# Antibody replacements against a cobalamin-binding protein

The target was a cobalamin-binding protein from Actinomycetota, or possibly one domain of it.

Target: MDWEADLKGAVVEGDEIKAAQVAKQALDEGADPLSLLQNGAVAGIREAGDIWHAGDYFLPDIILASEAYKEAAKTIEPLLSHGQFSYRGKVLIGAVEGDAHDIGKNIVVSLLKCASYEVIDLGVDVPLQDFVDKVRELEPDILGMGAYMTTTMRGMSEVIGLLDQAGLREKVRVILGGAAVTREYAKEIGADGYGADAAEAVELADHLTGGK

Starting antibody Fv: VH: DVQLQESGPSLVKPSQTLSLTCSVTGDLRYVYFLSWIRKFPGNRLEYMGYVSESGITYYNPSLKSRISITRDTSKNQYYLDLNSVTTEDTATYYCANYNMDYWGQGTLVTVSA VL: DIVLTQSPATLSVTPGNSVSLSCRASQSVGNSLHWYQQKSHESPRLLIKYASTRESGIPSRFRGRGRGTRFRLSINSVETEDFGMYFCQQRKSEPRTFGGGTKLEIK

Predicted starting complex, target first:
């Protein structure tokens, strides 16, 4: 029937398995991959974001919607021509080595997806060199780092130093967040910005990618 | 699909801690967030709270500091602890996924001296 | 907390007849109201989500309607397997809350 509406609904409701199934079935029946992505999966995650901002969704709702979106996109995107669909920007994000807190990061990841960013999530306890290697490999517009303990936030300064040593510092914008991090610390170590919460992180991403 | 199964003691004495386990088998993607719900005698249902796979929790304010919901990722098990129970905590306890379209069978816990 | 009031508490019906169950919320829940069925010795089963959307596998004789503070669940041509408890639940505000239930029993 209307595959785009079914996919959109599955993403909004955070039904990861249904989202993957509807996407595959639609493609098997000849649906246009670009239209399915834009009017199904992307429309769904944007609606989930709107519901969240209205205060009608809670943390599990937005995270489940983000996972459903991820599975649908994973199914559809390989069938797109290079450059056929463009995100607002590419964000690489992770919690620094020694830090296993993922709550704030997952909210930021979910809201960045709602705002049409391509998000590569490295997870938690990310070795500091891995940030540098991934920046070189993926050439993101933004590197986001989270730290939730004063003992781990030193890794942020080390990553910035490693990026500089690798000649990559000027090729990526660095934003910081997490409970241990202050605006003053972010400025001190030479980050491009600090997000006190997930909404500020998205606003900062918008500003740093040209104010779109 | 996913299957949820509650286990634990059926009888707990007042002032003790009620401890239950939810064991999950099948497709774990359905239980990113795992909820506990109880049904009192007289058919009143109460949402107790949830825990995520990563340890994020929510607790119903009515249970305040008495409740703890935890998990063990290596065992695909989720735990409910309810401290300082009284006879008013006698209920059938269920685990369910966040959207509450998958439920365990429930386990009756009686709090009695 | 949002209080959900279900009526009637008990509804006796002869199989083949149609019934309607009521759920009233103490404040608006938009369309974030869901209906569950619980038969004897079973766990709750989701019937209707978001006021009017049937869950997969639920017979078309179950229909939900309403928005805001007043909701109804209709069962056209009740079958013998429909007897049991029916609960409404809201997800608009935490904690999620349930109605006191309506018992559907054979007349």
């Amino acid at each position: 029937m209307d595959w785009e509406a079914d996919l959109k609904g599955a993403v909004v409701e955070g039904d990861e398995i249904k989202a993957a199934q509807v996407a595959k079935q639609a493609l098997d029946e000849g649906a246009d991959p670009l239209s399915l992505l834009q009017n199904g999966a992307v429309a769904g995650i944007r609606e989930a974001g709107d519901i969240w901002h209205a205060g009608d969704y809670f943390l599990p709702d937005i995270i489940l919607a983000s996972e459903a979106y991820k599975e649908a996109a994973k199914t559809i995107e390989p069938l797109l021509s290079h450059g056929q669909f463009s995100y607002r920007g590419k964000v690489l994000i992770g919690a620094v080595e020694g830090d296993a807190h993922d709550i704030g990061k997952n909210i930021v990841v979910s809201l960045l997806k709602c705002a049409s960013y391509e998000v590569i999530d490295l997870g938690v306890d990310v070795p500091l060199q891995d940030f540098v290697d991934k920046v070189r490999e993926l050439e993101p517009d933004i590197l986001g780092m989270g730290a939730y303990m004063t003992t781990t936030m030193r890794g942020m300064s080390e990553v910035i130093g490693l990026l500089d040593q690798a000649g990559l510092r000027e090729k990526v914008r660095v934003i910081l967040g997490g409970a241990a991090v202050t605006r003053e610390y972010a400025k001190e170590i030479g980050a491009d910005g600090y997000g006190a919460d997930a909404a500020e992180a998205v606003e900062l991403a918008d500003h740093l990618t040209g104010g779109k | 699909d996913v299957q949820l199964q509650e286990s634990g003691p059926s009888l707990v004495k007042p002032s003790q801690t009620l401890s239950l386990t939810c064991s999950v088998t099948g497709d774990l993607r359905y239980v990113y967030f795992l909820s506990w719900i109880r049904k009192f005698p007289g058919n009143r249902l109460e949402y107790m709270g949830y825990v995520s796979e990563s340890g994020i929790t929510y607790y119903n304010p009515s249970l305040k500091s008495r409740i703890s919901i935890t998990r063990d990722t290596s065992k695909n098990q989720y735990y409910l602890d309810l401290n300082s129970v009284t006879t008013e905590d006698t209920a059938t306890y269920y685990c369910a996924n966040y959207n509450m379209d998958y439920w365990g069978q429930g386990t009756l816990v009686t709090v009695s001296a | 907390d949002i209080v959900l009031t279900q009526s009637p508490a008990t509804l006796s019906v002869t199989p083949g007849n149609s019934v309607s169950l009521s759920c009233r919320a103490s404040q608006s829940v938009g369309n974030s109201l869901h209906w569950y069925q619980q038969k004897s010795h079973e766990s709750p089963r989701l019937l209707i989500k978001y006021a009017s959307t049937r869950e997969s596998g639920i017979p078309s004789r179950f229909r939900g309607r309403g928005r805001g503070t007043r909701f109804r669940l209709s069962i056209n041509s009740v079958e013998t397997e429909d007897f049991g408890m029916y609960f409404c639940q809201q997800r608009k505000s935490e904690p999620r809350t349930f109605g006191g239930g309506t018992k559907l029993e054979i007349k």

The site combined helical residues, including Glu13, Glu16, Ile17, Pro60, Asp61, Leu64 and Ile103, with the loop from Asp56 to Phe58. All structures and outcomes were computed predictions, not laboratory measurements.

HC and LC mark the antibody's heavy and light chains, each numbered sequentially; residues without a chain label belong to the target. Each step began from the best design so far, and replacements were carried forward only where stated.

## Step 1: HC tyrosine 30 to tryptophan, LC tyrosine 50 to isoleucine

With these replacements, the target was predicted to be held far more weakly. HC Tyr30, in CDR-H1, had rested against Ile17, and LC Tyr50, in CDR-L2, against Glu13. The variant could not be placed reliably, so neither replacement could be singled out.

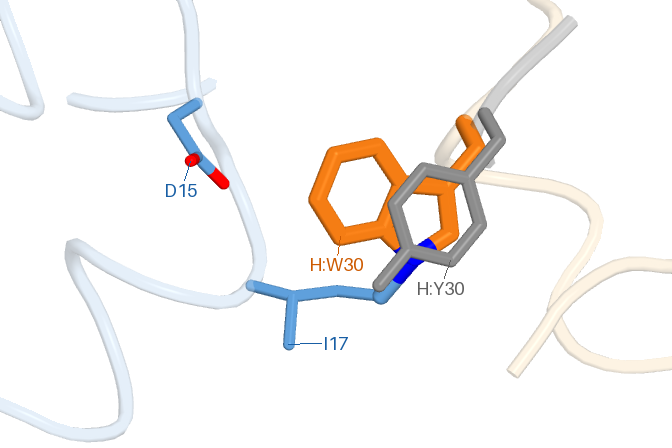
HC tyrosine 30 to tryptophan near Asp15 and Ile17, with the old side chain gray, the new one orange and target residues blue. These views use one predicted model apiece and draw its polar contacts as dashes; the text counts only contacts that most of the models share.

## Step 2: HC tyrosine 32 to lysine, LC threonine 53 to lysine

The predicted effect on binding, against the best design so far, was an improvement. HC Tyr32 had lain against Leu64 and Glu67; lysine still touched Leu64 and formed salt bridges with Glu16 and Glu67. LC Lys53 paired with Glu13, where threonine had made no lasting contact. Positive charge apparently suited this acidic surface, and both replacements were kept.

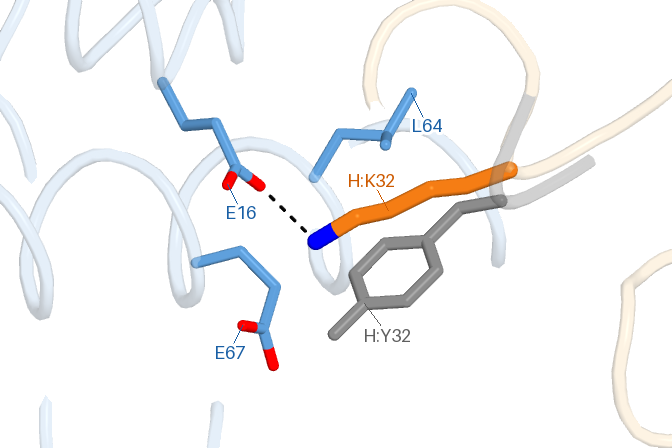
HC tyrosine 32 to lysine beside Glu16, Leu64 and Glu67.

## Step 3: HC serine 52 to tyrosine, HC aspartate 101 to isoleucine

This form was predicted to perform on a par with the best design so far. HC Tyr52, in CDR-H2, reached Ile63, which serine had not, but HC Ile56 lost Leu59, perhaps cancelling the gain. HC position 101 made no lasting contact with either side chain.

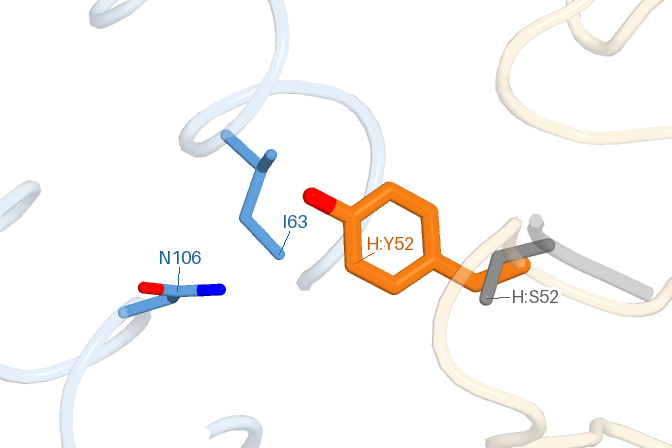
HC serine 52 to tyrosine near Ile63 and Asn106.

## Step 4: HC isoleucine 56 to alanine, HC tyrosine 98 to glutamate, LC arginine 91 to lysine, LC lysine 92 to isoleucine

The modelled hold on the target became far weaker, with no dependable pose. HC Ile56 had touched Leu59 and Ile103, while LC Arg91 and LC Lys92 had paired with Asp61 and Asp56. HC Tyr98, in CDR-H3, had covered Pro60 and Leu64 and hydrogen-bonded to Asp61. Glutamate there might repel Asp61, though any of the replacements could have contributed.

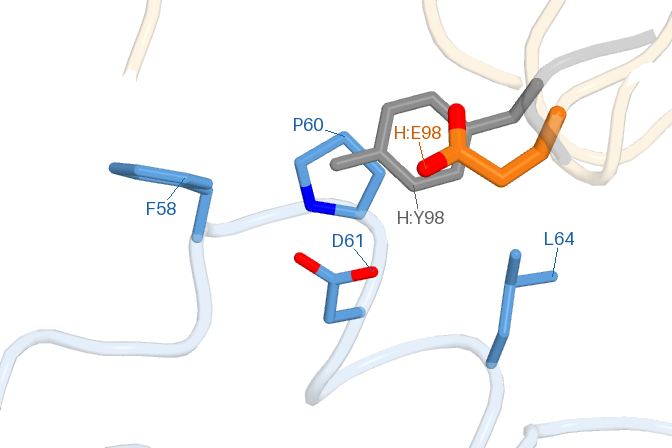
HC tyrosine 98 to glutamate, laid onto the earlier pose beside Pro60, Asp61 and Leu64.

## Step 5: HC phenylalanine 33 to isoleucine, HC isoleucine 56 to tyrosine

The computed effect on binding was a reduction. HC Phe33 had spanned Pro60, Ile63 and Leu64, whereas isoleucine missed Ile63. HC Tyr56 kept neither Leu59 nor Ile103. Thinner hydrophobic packing at both positions was a plausible cause.

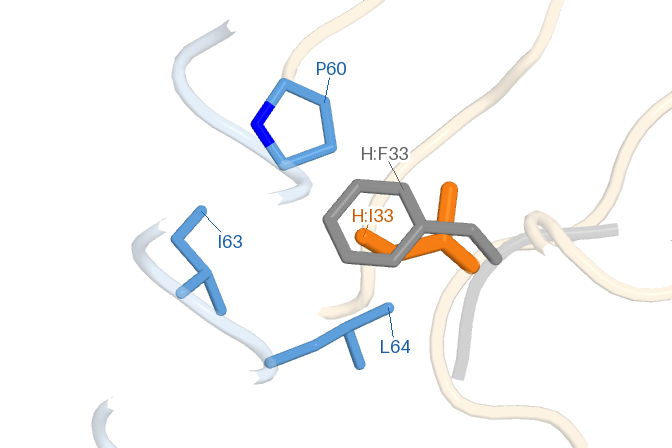
HC phenylalanine 33 to isoleucine beside Pro60, Ile63 and Leu64.

## Step 6: HC arginine 29 to tryptophan, HC phenylalanine 33 to tyrosine, HC tyrosine 98 to isoleucine, LC glutamate 94 to aspartate

This form performed far worse in the prediction than the best design so far. HC Arg29 had touched Glu16 and Ile17, LC Glu94 had touched Phe58, and both HC rings had covered Pro60 and Leu64. No trustworthy arrangement emerged to show which change mattered.

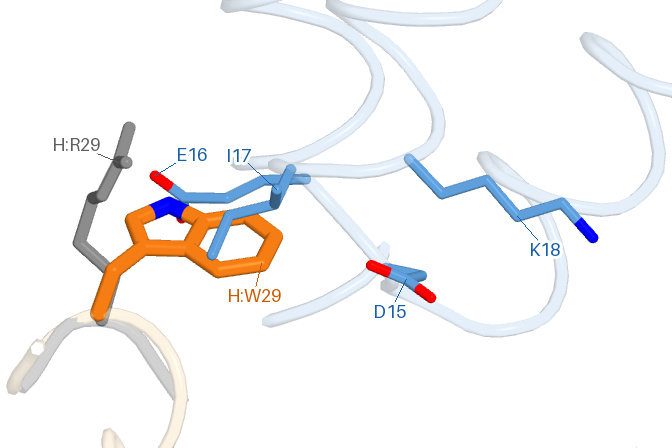
HC arginine 29 to tryptophan, laid onto the earlier pose near Glu16 and Ile17.

## Step 7: HC tyrosine 30 to methionine, HC isoleucine 56 to valine, LC tyrosine 50 to histidine, LC glutamate 94 to leucine

The target was expected to be held about equally tightly. HC Met30 only grazed Ile17, and HC Val56 kept Ile103 but not Leu59. LC His50 and LC Leu94 preserved the contacts with Glu13 and Phe58. LC Arg91 lost its bridge to Asp61, and LC Lys49 approached the like-charged Lys18. The contacts did not explain why this cost so little.

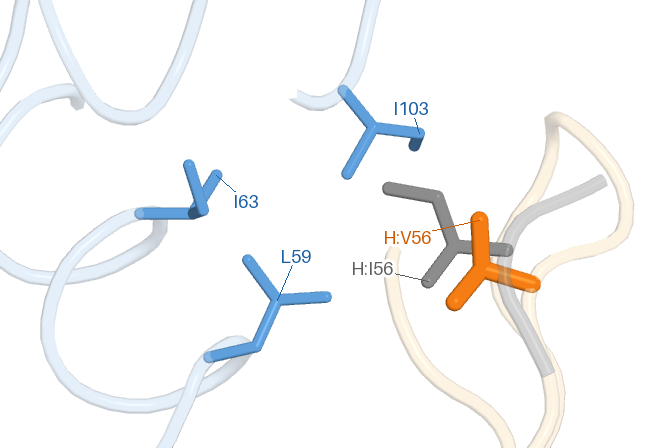
HC isoleucine 56 to valine near Leu59, Ile63 and Ile103.

## Step 8: HC arginine 29 to lysine, HC isoleucine 56 to threonine

The predicted effect on binding was neutral. HC Lys29 retained arginine's contacts with Glu16 and Ile17 and added a salt bridge to Glu16. HC Thr56 touched Ile103 but gave up Leu59. The changes may have balanced, or both may have been minor.

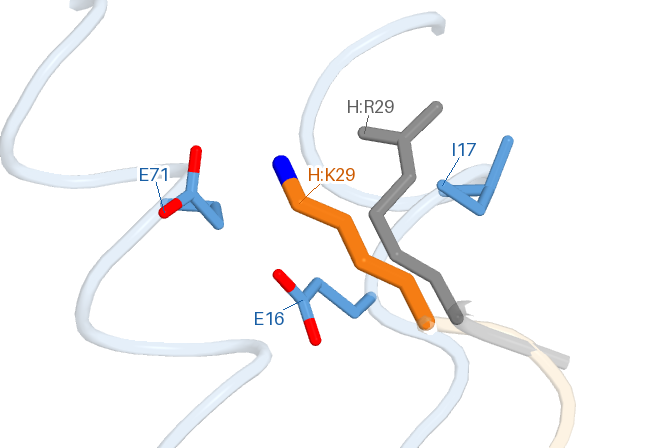
HC arginine 29 to lysine near Glu16, Ile17 and Glu71.

## Step 9: LC tyrosine 50 to arginine, LC lysine 92 to glycine

This form was modelled as roughly level with the best design so far. LC Arg50 traded contact with Glu13 for a salt bridge to Glu47. LC Gly92, lacking a side chain, lost the bridge to Asp56 and merely brushed that loop, while LC Arg91 lost its bridge to Asp61. The new charge pair may have compensated.

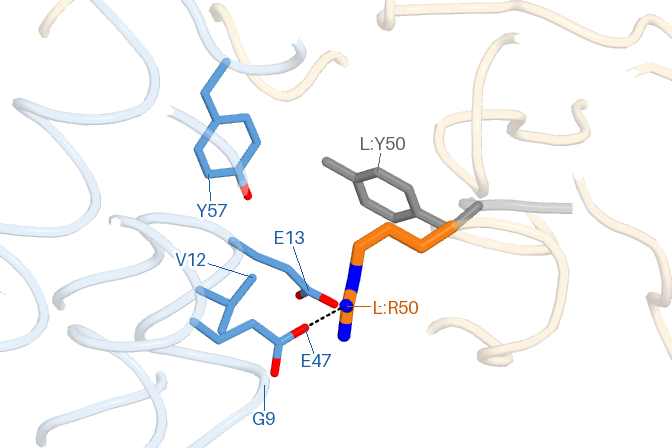
LC tyrosine 50 to arginine near Glu13, Glu47 and Tyr57.

## Step 10: HC tyrosine 50 to serine, HC tyrosine 98 to isoleucine, LC arginine 91 to lysine, LC serine 93 to isoleucine

A far weaker hold was predicted, and the pose became uncertain. Both HC tyrosines had lain against Pro60, HC Tyr98 and LC Arg91 had engaged Asp61, and LC Ser93 had skimmed Phe58. Stripping the rings from around Pro60 was a possible cause.

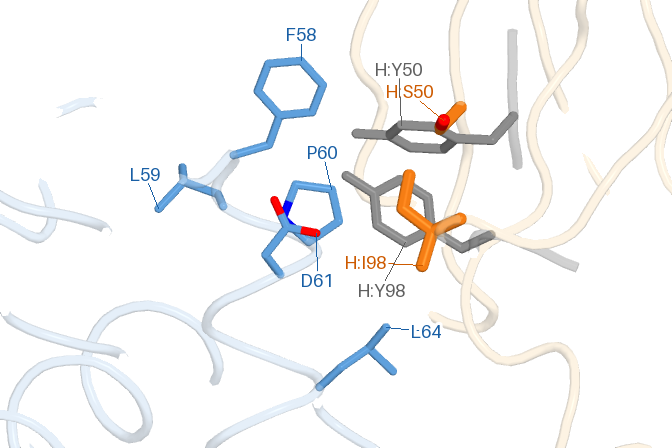
HC tyrosine 98 to isoleucine and HC tyrosine 50 to serine near Pro60, Asp61 and Leu64.

## Step 11: HC lysine 32 to tyrosine, HC tyrosine 98 to serine

The computed effect was a large reduction in binding, with no reliable placement. The reversion removed the lysine that had bridged Glu16 and Glu67. Since the starting design had docked with HC Tyr32, suspicion fell more on HC Ser98, probably too short to cover Pro60 and Leu64.

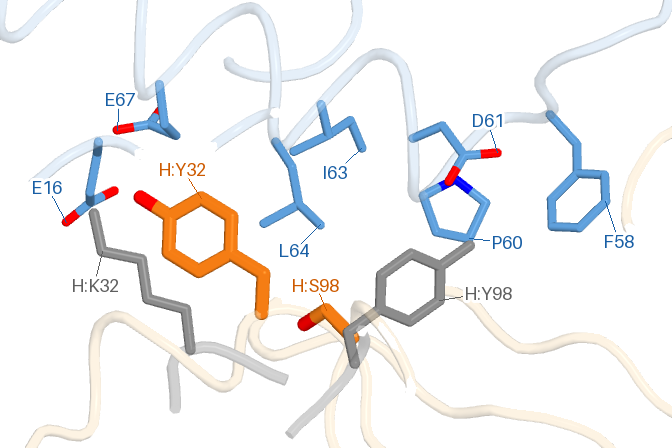
HC lysine 32 to tyrosine and HC tyrosine 98 to serine near Glu16, Pro60, Asp61, Leu64 and Glu67.

## Step 12: HC serine 54 to threonine, HC tyrosine 98 to lysine

This form was predicted to fare far worse than the best design so far, and its position was unresolved. HC Ser54 had only brushed Asp102, making the loss of HC Tyr98 the likelier cause. A charge complementary to Asp61 apparently could not substitute for the ring and its hydroxyl.

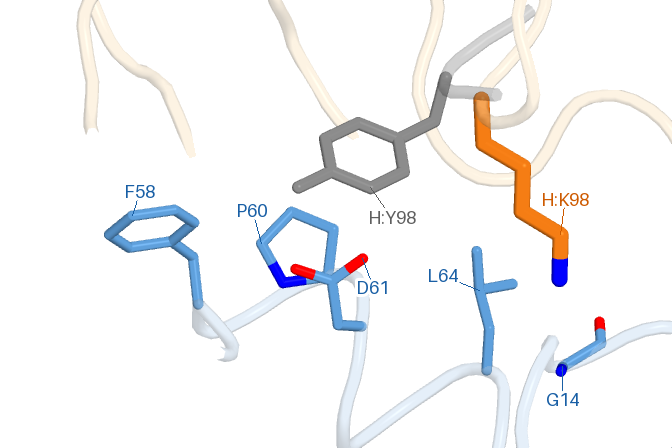
HC tyrosine 98 to lysine, laid onto the earlier pose beside Pro60, Asp61 and Leu64.

## Step 13: HC phenylalanine 33 to valine, LC tyrosine 50 to serine

The target was expected to be held more weakly. HC Val33 kept Pro60 but lost Ile63 and Leu64, and LC Ser50 left Glu13. LC Arg91 again lost its bridge, and LC Lys49 neared Lys18. Those shifts had been tolerated in step 7, which pointed toward the lost packing.

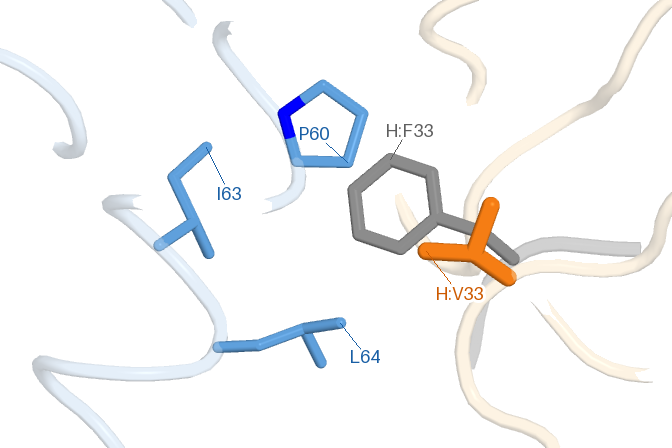
HC phenylalanine 33 to valine beside Pro60, Ile63 and Leu64.

## Step 14: HC phenylalanine 33 to histidine, LC arginine 91 to serine

The predicted effect on binding was a steep reduction, leaving no credible pose. Histidine offered a smaller, more polar ring to the hydrophobic Pro60, Ile63 and Leu64, and serine could not form arginine's salt bridge with Asp61. Either could have mattered.

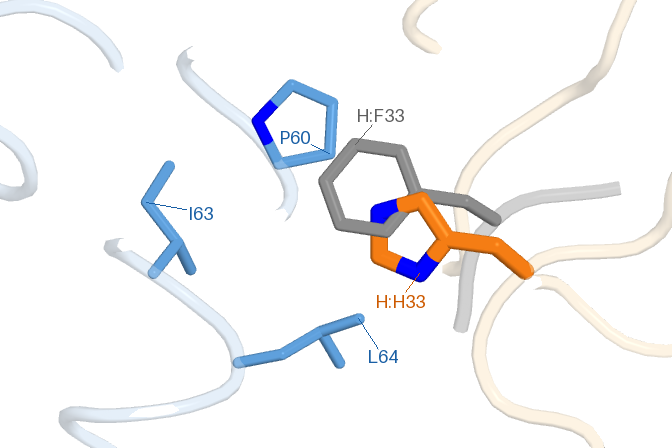
HC phenylalanine 33 to histidine beside Pro60, Ile63 and Leu64.

## Step 15: HC serine 52 to tyrosine, HC isoleucine 56 to alanine, HC aspartate 101 to isoleucine, LC proline 95 to leucine

This form was predicted to outperform the best design so far, and all its replacements were kept. HC Tyr52 now lay against Ile63 and Ile103 and hydrogen-bonded to Asn106. HC Ala56 kept Ile103, HC Phe33 took over Leu59, and HC Ser54 gained a hydrogen bond to Asp102. HC position 101 and LC position 95 stayed clear of the target.

Compared with step 3, the additions were HC Ala56 and LC Leu95. Alanine may have made room for the tyrosine, although an indirect effect of leucine could not be excluded.

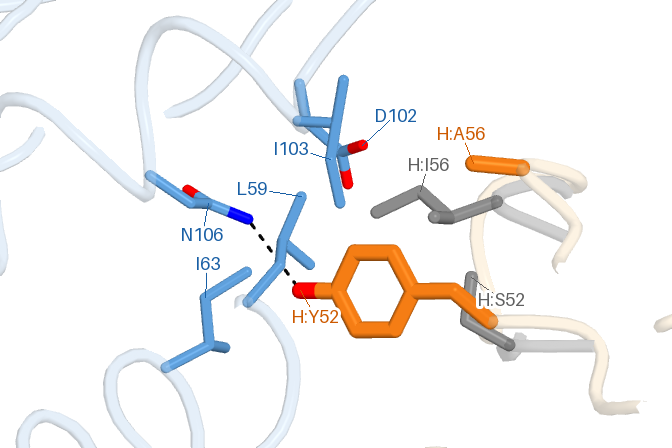
HC serine 52 to tyrosine and HC isoleucine 56 to alanine near Ile63, Asp102, Ile103 and Asn106.

## The final design

The best design overall combined steps 2 and 15. It was predicted to bind far better than the start, with a moderately confident interface.

Final design: VH: DVQLQESGPSLVKPSQTLSLTCSVTGDLRYVKFLSWIRKFPGNRLEYMGYVYESGATYYNPSLKSRISITRDTSKNQYYLDLNSVTTEDTATYYCANYNMIYWGQGTLVTVSA VL: DIVLTQSPATLSVTPGNSVSLSCRASQSVGNSLHWYQQKSHESPRLLIKYASKRESGIPSRFRGRGRGTRFRLSINSVETEDFGMYFCQQRKSELRTFGGGTKLEIK

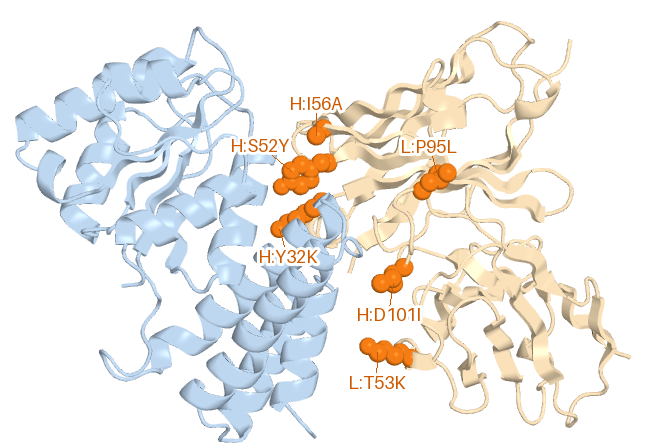
The final complex, with the target pale blue, the binder pale orange and side chains differing from the start as orange spheres.

## What the target wanted

The predictions favored an aromatic core over the helix from Leu59 to Leu64: HC Phe33, HC Tyr50 and HC Tyr98, the last also hydrogen-bonding to Asp61. Beside it, they favored HC Tyr52 reaching Ile103 and Asn106, in a design with a small residue at HC 56.

Around this core they favored positive side chains facing acidic ones: HC Lys32 at Glu16 and Glu67, LC Lys49 at Glu13, LC Arg91 at Asp61 and LC Lys92 at Asp56. LC Lys53's bridge was absent from the final model, and extra charge pairs did not always help. HC 29 and LC 94 tolerated some change.

The predictions argued against replacing HC Tyr98, HC Phe33 or LC Arg91. Every variant that did so fared worse, although each also carried other replacements.